# Substitutions in a nanobody designed against a molybdopterin synthase sulfur carrier subunit

The target was the sulfur carrier subunit of molybdopterin synthase from Hyphomicrobiales, a small protein of molybdenum cofactor biosynthesis.

Target sequence: MKIIFFAKIREIIGKEEENIAFPENVRTVNDMLSFLKEYNKIYYNVFENYDFLIACDEELVDMDYNISKTKEIAIFPPVTGG

Starting nanobody (VHH): QVQLQESGGGLVQPGGSLRLSCAASGDISIFNMMGWYRQSPGKQRELVATIITEGGKIHVYSVKGRFTISRENAKNAWYLQMNSLKPEDTGVYYCHAEDESEESSWGQGTQVTVSS

Folding the sequences together gives this model.
């Protein structure tokens, strides 16, 4: 699984992308976020303290989206204000 | 400062189509993120589609199936094509852009109403 980071999220994490092989029990976006929080404390900080949006294979998705066949995930901040 | 102005909103029947336009007052090549947000009554503003330019690559992300974002650099504009419209698509649609310094520009919004 390839994960791409953009904008503020990329700056905080300090890299443009990550390649991770998720175990079979990681099936949804929410499962993936829980796994990543344990994988690295920088991910824990980002996902606990900052707002973010998720796209799977170019589709904007919610936390319940099944990622079992997803090849690429993008993580980026929402725009605040308005 | 670049100013953004939406157009193309209106009243449309379910199953119809609309094309929203975002016209910029300046060169849009300075933006590394451009997109469309919507705000339905009683809900938070949500991202509908975006184009992100990173390292000379173009990434396009959108909500499932019915909406397509595109841009025309020569016209300093980007667009949202909305097909198979449903009543739940009703809301105010905003165009948005962000430059490499993470400075945001917003349009004032255009109303889209999907009702019979």
């Amino acid at each position: 699984m390839k994960i791409i980071f953009f904008a503020k999220i990329r700056e905080i994490i300090g890299k443009e992308e990550e390649n991770i092989a998720f175990p079979e029990n990681v099936r949804t976006v929410n499962d993936m976020l829980s796994f990543l929080k344990e994988y690295n404390k920088i991910y824990y900080n980002v996902f606990e303290n900052y707002d973010f949006l998720i796209a799977c294979d170019e589709e904007l998705v919610d936390m319940d989206y099944n990622i079992s066949k997803t090849k690429e995930i993008a993580i980026f901040p929402p725009v605040t204000g308005g | 400062q670049v100013q953004l102005q939406e157009s193309g909103g209106g009243l449309v029947q379910p199953g119809g189509s609309l094309r929203l336009s975002c016209a910029a007052s300046g060169d849009i090549s300075i933006f590394n993120m451009m997109g469309w947000y919507r705000q339905s009554p009683g809900k938070q503003r949500e991202l509908v589609a975006t184009i992100i330019t990173e390292g000379g690559k173009i990434h396009v992300y959108s909500v499932k199936g019915r909406f397509t974002i595109s841009r025309e650099n020569a016209k300093n504009a980007w667009y949202l094509q909305m097909n198979s419209l449903k009543p739940e698509d009703t809301g105010v649609y905003y165009c948005h852009a962000e430059d490499e310094s993470e400075e945001s520009s917003w349009g004032q919004g255009t109303q889209v109403t999907v009702s019979s």

The site comprised a strand surface bearing target Phe6, Leu53 and Phe76, a charged helix (Lys8, Arg10, Glu11), the Glu58–Leu60 loop and the C-terminal tail from Pro77 to Gly82. Numbering is sequential along each chain and follows no antibody scheme.

All structures and outcomes came from computational prediction and may not match real binding. Each variant was built on and compared with the best design so far, termed the reference. All substitutions were in the nanobody.

## 1. Glu102Met

Glu102Met, in CDR3, was predicted to be neutral. The glutamate had lain near the like-charged target Glu11, whereas methionine only grazed target Lys8 and Glu11. Removing the apparent repulsion brought no clear benefit, and the starting design remained the reference.

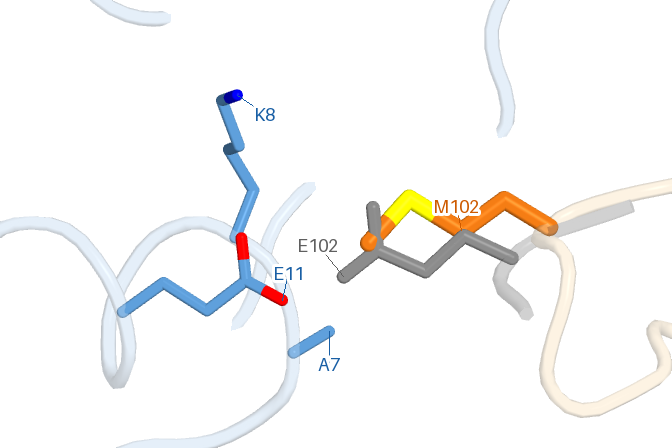
Glu102Met near target Ala7, Lys8 and Glu11, with the old side chain in gray, the new one in orange and target residues in blue. Only one of the repeated predictions is pictured each time, with dashes for its possible hydrogen bonds; a bond that most other predictions lack is treated as absent in the text.

## 2. His59Phe/Glu102Leu

His59Phe/Glu102Leu came out behind in the prediction. In the reference, CDR2 His59 rested against target Phe6 and Glu102 sat near target Glu11. The variant could not be placed reliably on the target, leaving no new contacts to interpret and no way to separate the substitutions. Both were dropped.

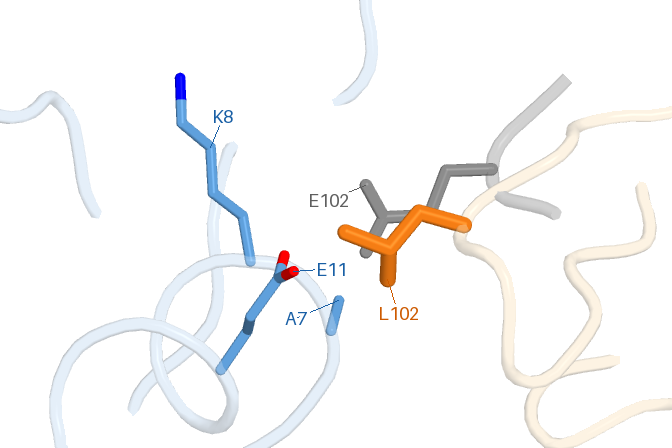
Glu102Leu with target Ala7, Lys8 and Glu11.

## 3. His59Met

His59Met was predicted to be deleterious and was discarded. A flexible chain replaced the ring that had met target Phe6, and again no dependable binding mode emerged. Position 59 thus appeared sensitive, although the contacts could not show why.

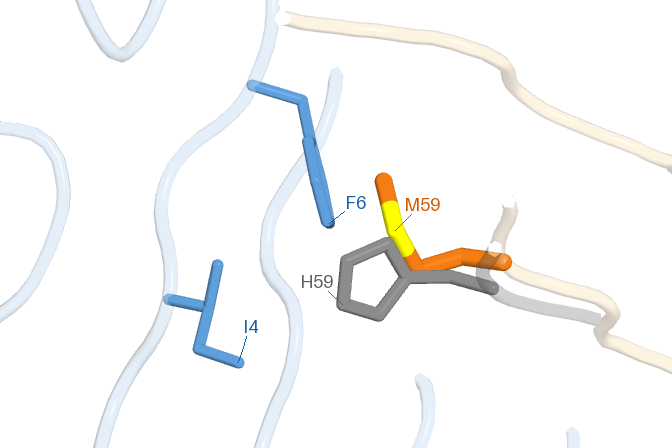
His59Met with target Ile4 and Phe6.

## 4. Glu54Phe

Glu54Phe, in CDR2, was predicted to strengthen binding. Glutamate had contacted target Phe6 and formed a salt bridge with target Arg10. Phenylalanine gave up the bridge but lay against Phe6, Arg10 and Glu16 of the target, suggesting that broad coverage by a ring outweighed an exposed ion pair. In the framework, Tyr37 gained a hydrogen bond to the backbone of target Val79, and Tyr61 reached target Phe76. This variant became the reference.

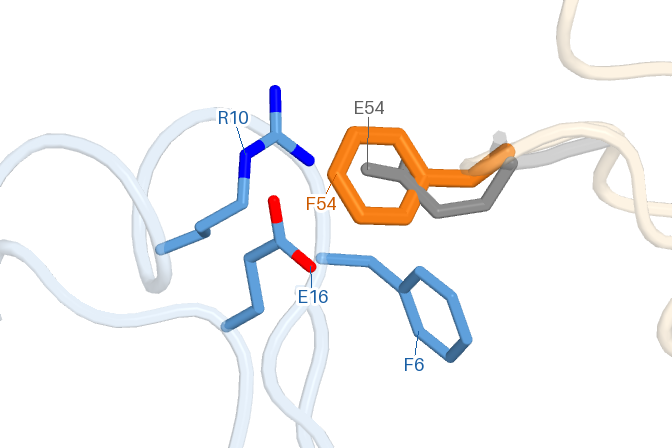
Glu54Phe with target Phe6, Arg10 and Glu16.

## 5. Glu100Asp

The predicted effect of Glu100Asp was negligible. Neither acid made a persistent target contact from this CDR3 position, consistent with the indifference to chain length. Glu100 was retained.

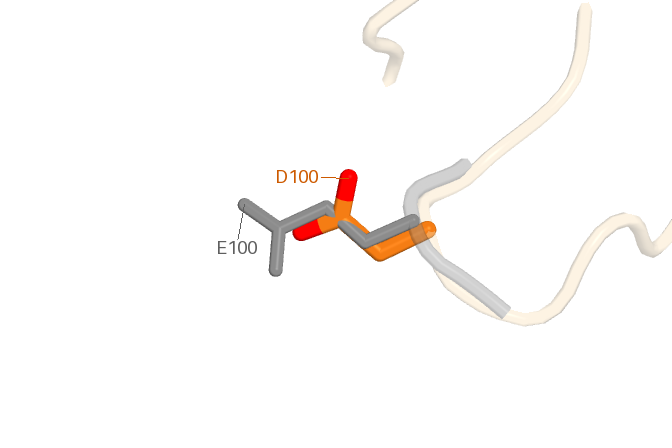
Glu100Asp, with no target residue close enough to be drawn.

## 6. His96Phe

His96Phe, in CDR3, was computed to be strongly favorable. Both rings contacted target Val79, but the less polar phenylalanine may have suited that aliphatic side chain better. The target's tail also became more engaged: nanobody Ser104 and Trp106 formed hydrogen bonds to the backbone of Thr80, and Trp106 met Gly81. Nanobody Tyr37 lost its packing against Val79. The substitution was carried forward alongside Phe54.

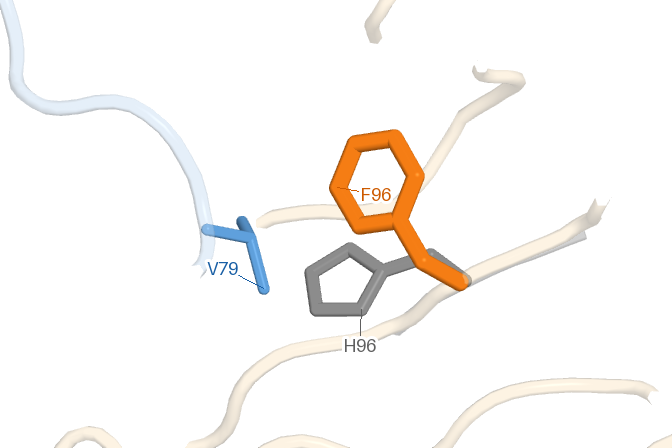
His96Phe with target Val79.

## 7. Thr53Ile/Glu98Tyr

Thr53Ile/Glu98Tyr was predicted to weaken binding. CDR2 position 53 had no lasting target contact with either residue. In CDR3, Glu98 had brushed target Ala7 and Val79, and tyrosine did not maintain these contacts. Nanobody Thr50 lost target Phe76, while Met33 gained target Phe76 and Val79. This variant alone could not apportion the decline, and neither substitution was kept.

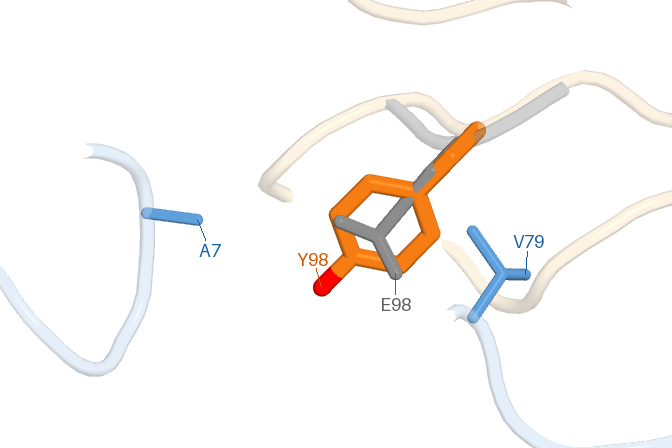
Glu98Tyr with target Ala7 and Val79.

## 8. Glu100Asp

Glu100Asp, now in the Phe96 background, was again predicted to be neutral. The position still made no sustained contact with the target, and the reference was unchanged.

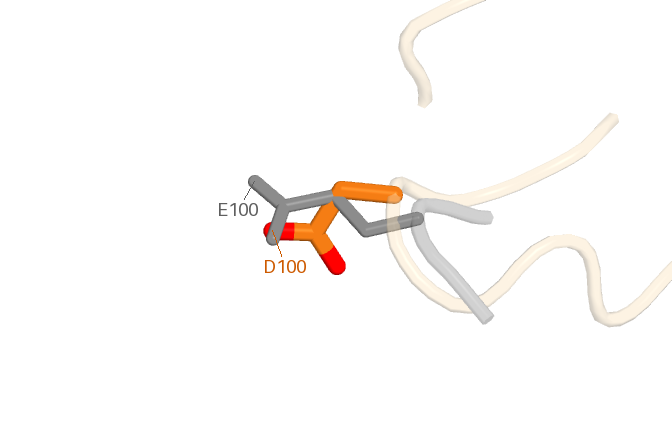
Glu100Asp, with no target residue within drawing range.

## 9. Thr53Ile

Thr53Ile alone came out level with the reference in the prediction and was not adopted. Like threonine, isoleucine found no stable partner on the target. The decline in variant 7 therefore probably arose from Glu98Tyr, alone or in combination with Thr53Ile.

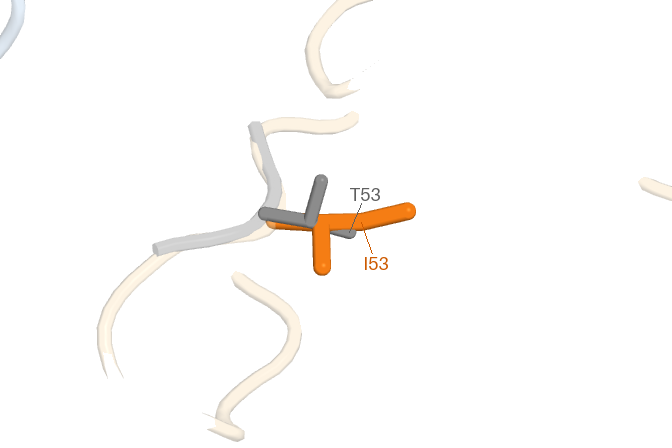
Thr53Ile, with no target residue near enough to appear.

## 10. His59Trp

His59Trp was computed to be neither favorable nor unfavorable. The larger ring kept histidine's contact with target Phe6 and extended to target Ile4. Nanobody Tyr61 gained target Asp57, but Phe54 lost target Phe6, so gains and losses may have cancelled. His59 was retained.

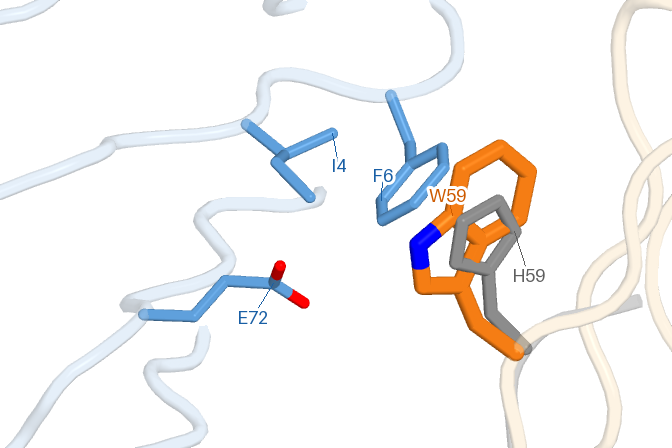
His59Trp with target Ile4, Phe6 and Glu72.

## 11. Ile52Val/Phe96Thr

Ile52Val/Phe96Thr came out ahead in the prediction. In CDR2, Ile52 had touched target Phe6 and Phe76, and the shorter valine kept only Phe6. Threonine preserved the contact of position 96 with target Val79. Nanobody Tyr37 recovered its packing against Val79, and Met33 gained target Ala7. The smaller side chains may have let their neighbors settle closer, but neither substitution was tested alone, so neither could be credited. Both entered the reference.

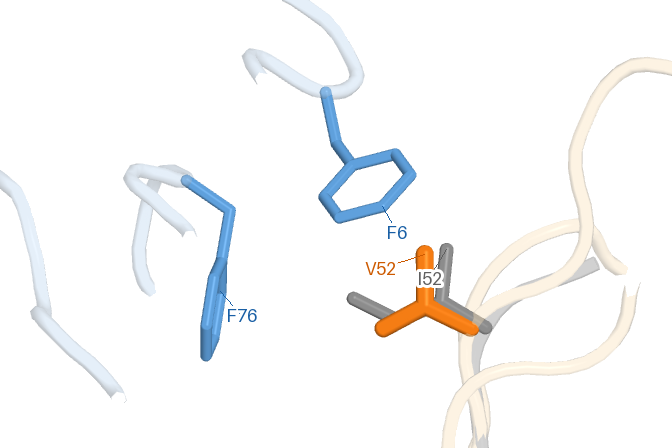
Ile52Val with target Phe6 and Phe76.

## 12. Glu98Leu

Glu98Leu was predicted to leave binding about the same. Glutamate had lightly touched target Ala7, Pro78 and Val79, and leucine remained similarly peripheral, grazing Ala7 and Val79. Nanobody Met33 shifted from target Ala7 to Phe76, while Glu102 met Ala7 and hydrogen-bonded to the backbone of target Lys8. These rearrangements offered no net advantage, and Glu98 stayed.

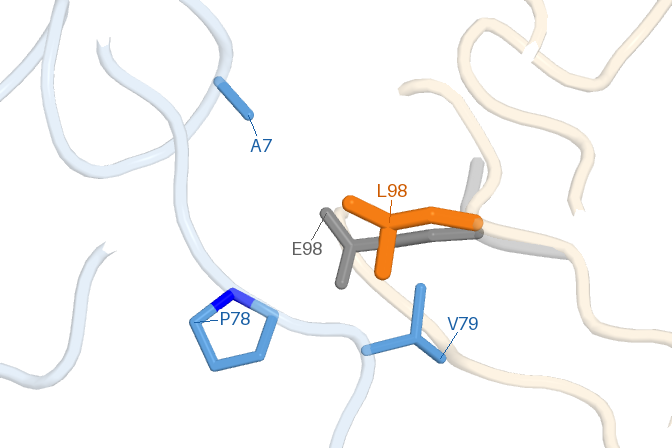
Glu98Leu with target Ala7, Pro78 and Val79.

## 13. Met33Asp/Phe54Asp

The predicted effect of Met33Asp/Phe54Asp was negative. In CDR1, aspartate lost methionine's packing against target Ala7 and only skimmed target Val79. Asp54 kept target Phe6 and restored a salt bridge with target Arg10, but lacked the ring's packing against Arg10 and Glu16. Lost nonpolar surface was a plausible cause, though the substitutions were not separated. Neither was retained.

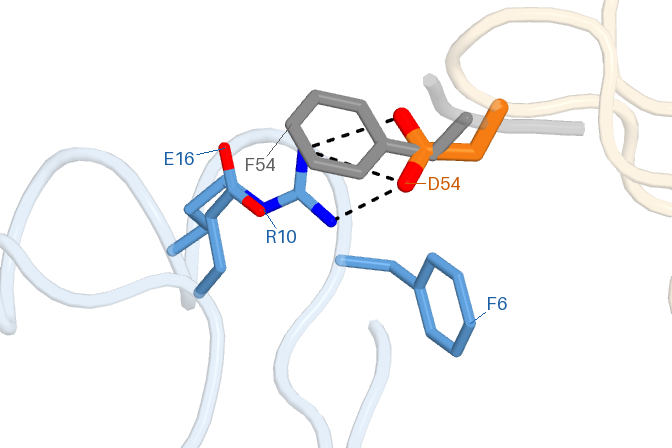
Phe54Asp with target Phe6, Arg10 and Glu16.

## 14. Thr96Tyr

Thr96Tyr was predicted to be strongly deleterious and was rejected. Tyrosine still contacted target Val79, but nanobody Arg45 lost its hydrogen bond to the backbone of target Gly81, and Met33 lost target Ala7. Since phenylalanine had been favorable here in an earlier background, a ring alone was an unlikely explanation. The added hydroxyl may have been difficult to accommodate beside the tail.

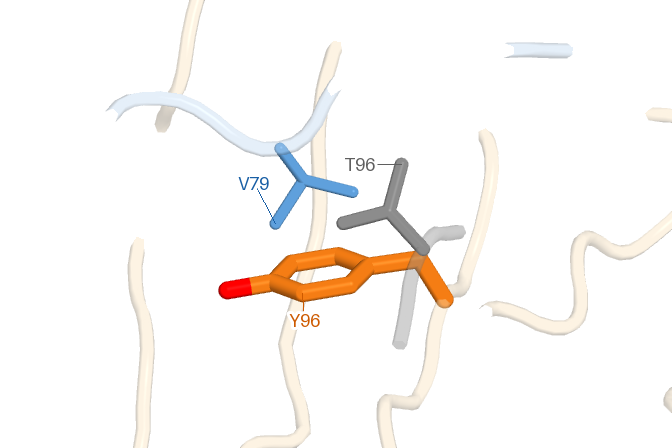
Thr96Tyr with target Val79.

## 15. Phe54Ile

Phe54Ile was computed to be unfavorable. Isoleucine retained target Phe6 and Arg10 but did not reach target Glu16. Nanobody Met33 lost target Ala7, although Glu102 gained a hydrogen bond to the backbone of target Lys8. Hydrophobicity alone seemed insufficient here, with the ring's reach or flat shape probably contributing. Phe54 was kept.

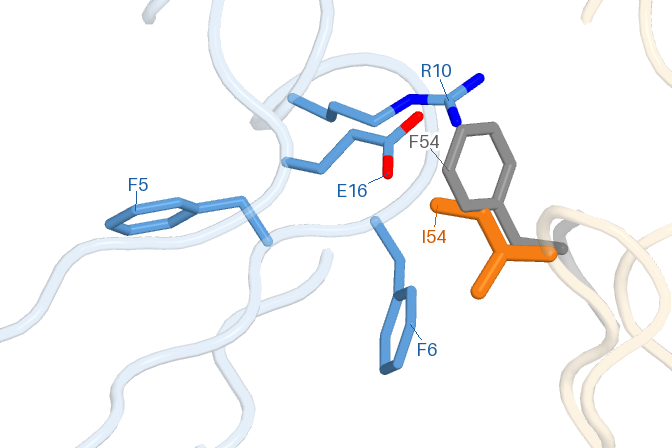
Phe54Ile with target Phe5, Phe6, Arg10 and Glu16.

## 16. Thr50Phe

Thr50Phe, in CDR2, came out far behind in the prediction and was not adopted. Threonine had contacted target Phe76, and phenylalanine added target Val79. However, nanobody Tyr37 lost its packing against Val79, Tyr61 against Phe76, and Glu102 against target Lys8. The bulky ring probably crowded an already filled region and displaced its neighbors.

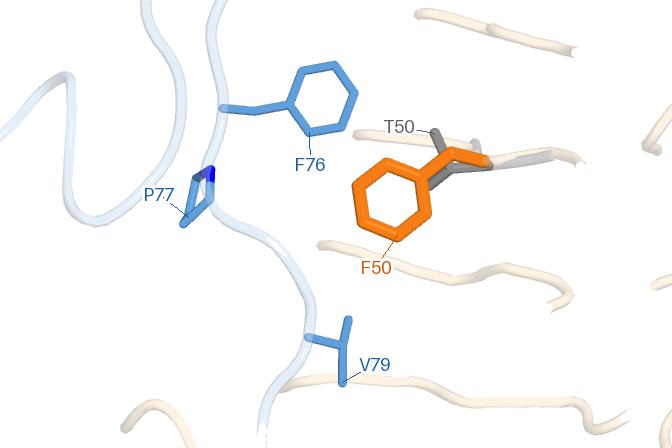
Thr50Phe with target Phe76, Pro77 and Val79.

## Final design and features favored by the predictions

Variant 11 was the best overall, differing from the start by Ile52Val/Glu54Phe/His96Thr. It came out far ahead of the starting design in the prediction, with a confidently modelled interface.

Final sequence: QVQLQESGGGLVQPGGSLRLSCAASGDISIFNMMGWYRQSPGKQRELVATIVTFGGKIHVYSVKGRFTISRENAKNAWYLQMNSLKPEDTGVYYCTAEDESEESSWGQGTQVTVSS

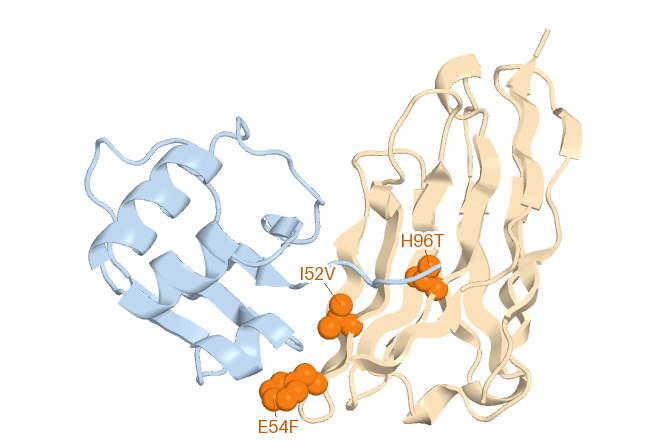
The final complex, with the target in pale blue, the nanobody in pale orange and side chains differing from the start as orange spheres.

Much of the modelled interface rested on framework residues that were never varied. Nanobody Leu47, Tyr61 and Val63 covered the hydrophobic surface around target Leu60, and Ser62 paired backbone to backbone with target Glu58 and Leu60. Nanobody Tyr37, Arg45 and Trp106, with CDR3 Ser104, held the target's tail through hydrogen bonds to its backbone.

Around target Phe6, the predictions favored phenylalanine at nanobody position 54, also spanning target Arg10 and Glu16, over an acid or isoleucine. Histidine or tryptophan served at position 59, whereas variants with methionine or phenylalanine lacked a reliable pose. Near target Phe76 and Val79, they favored a compact residue at position 50 and threonine at 96 paired with valine at 52, with Phe96/Ile52 the next best pairing. The substitutions tried at positions 53, 98, 100 and 102 offered no predicted gain. Overall, the predictions favored preserving the hydrogen bonds to the tail and avoiding Phe50 and Tyr96, which contacted the target at the expense of their neighbors.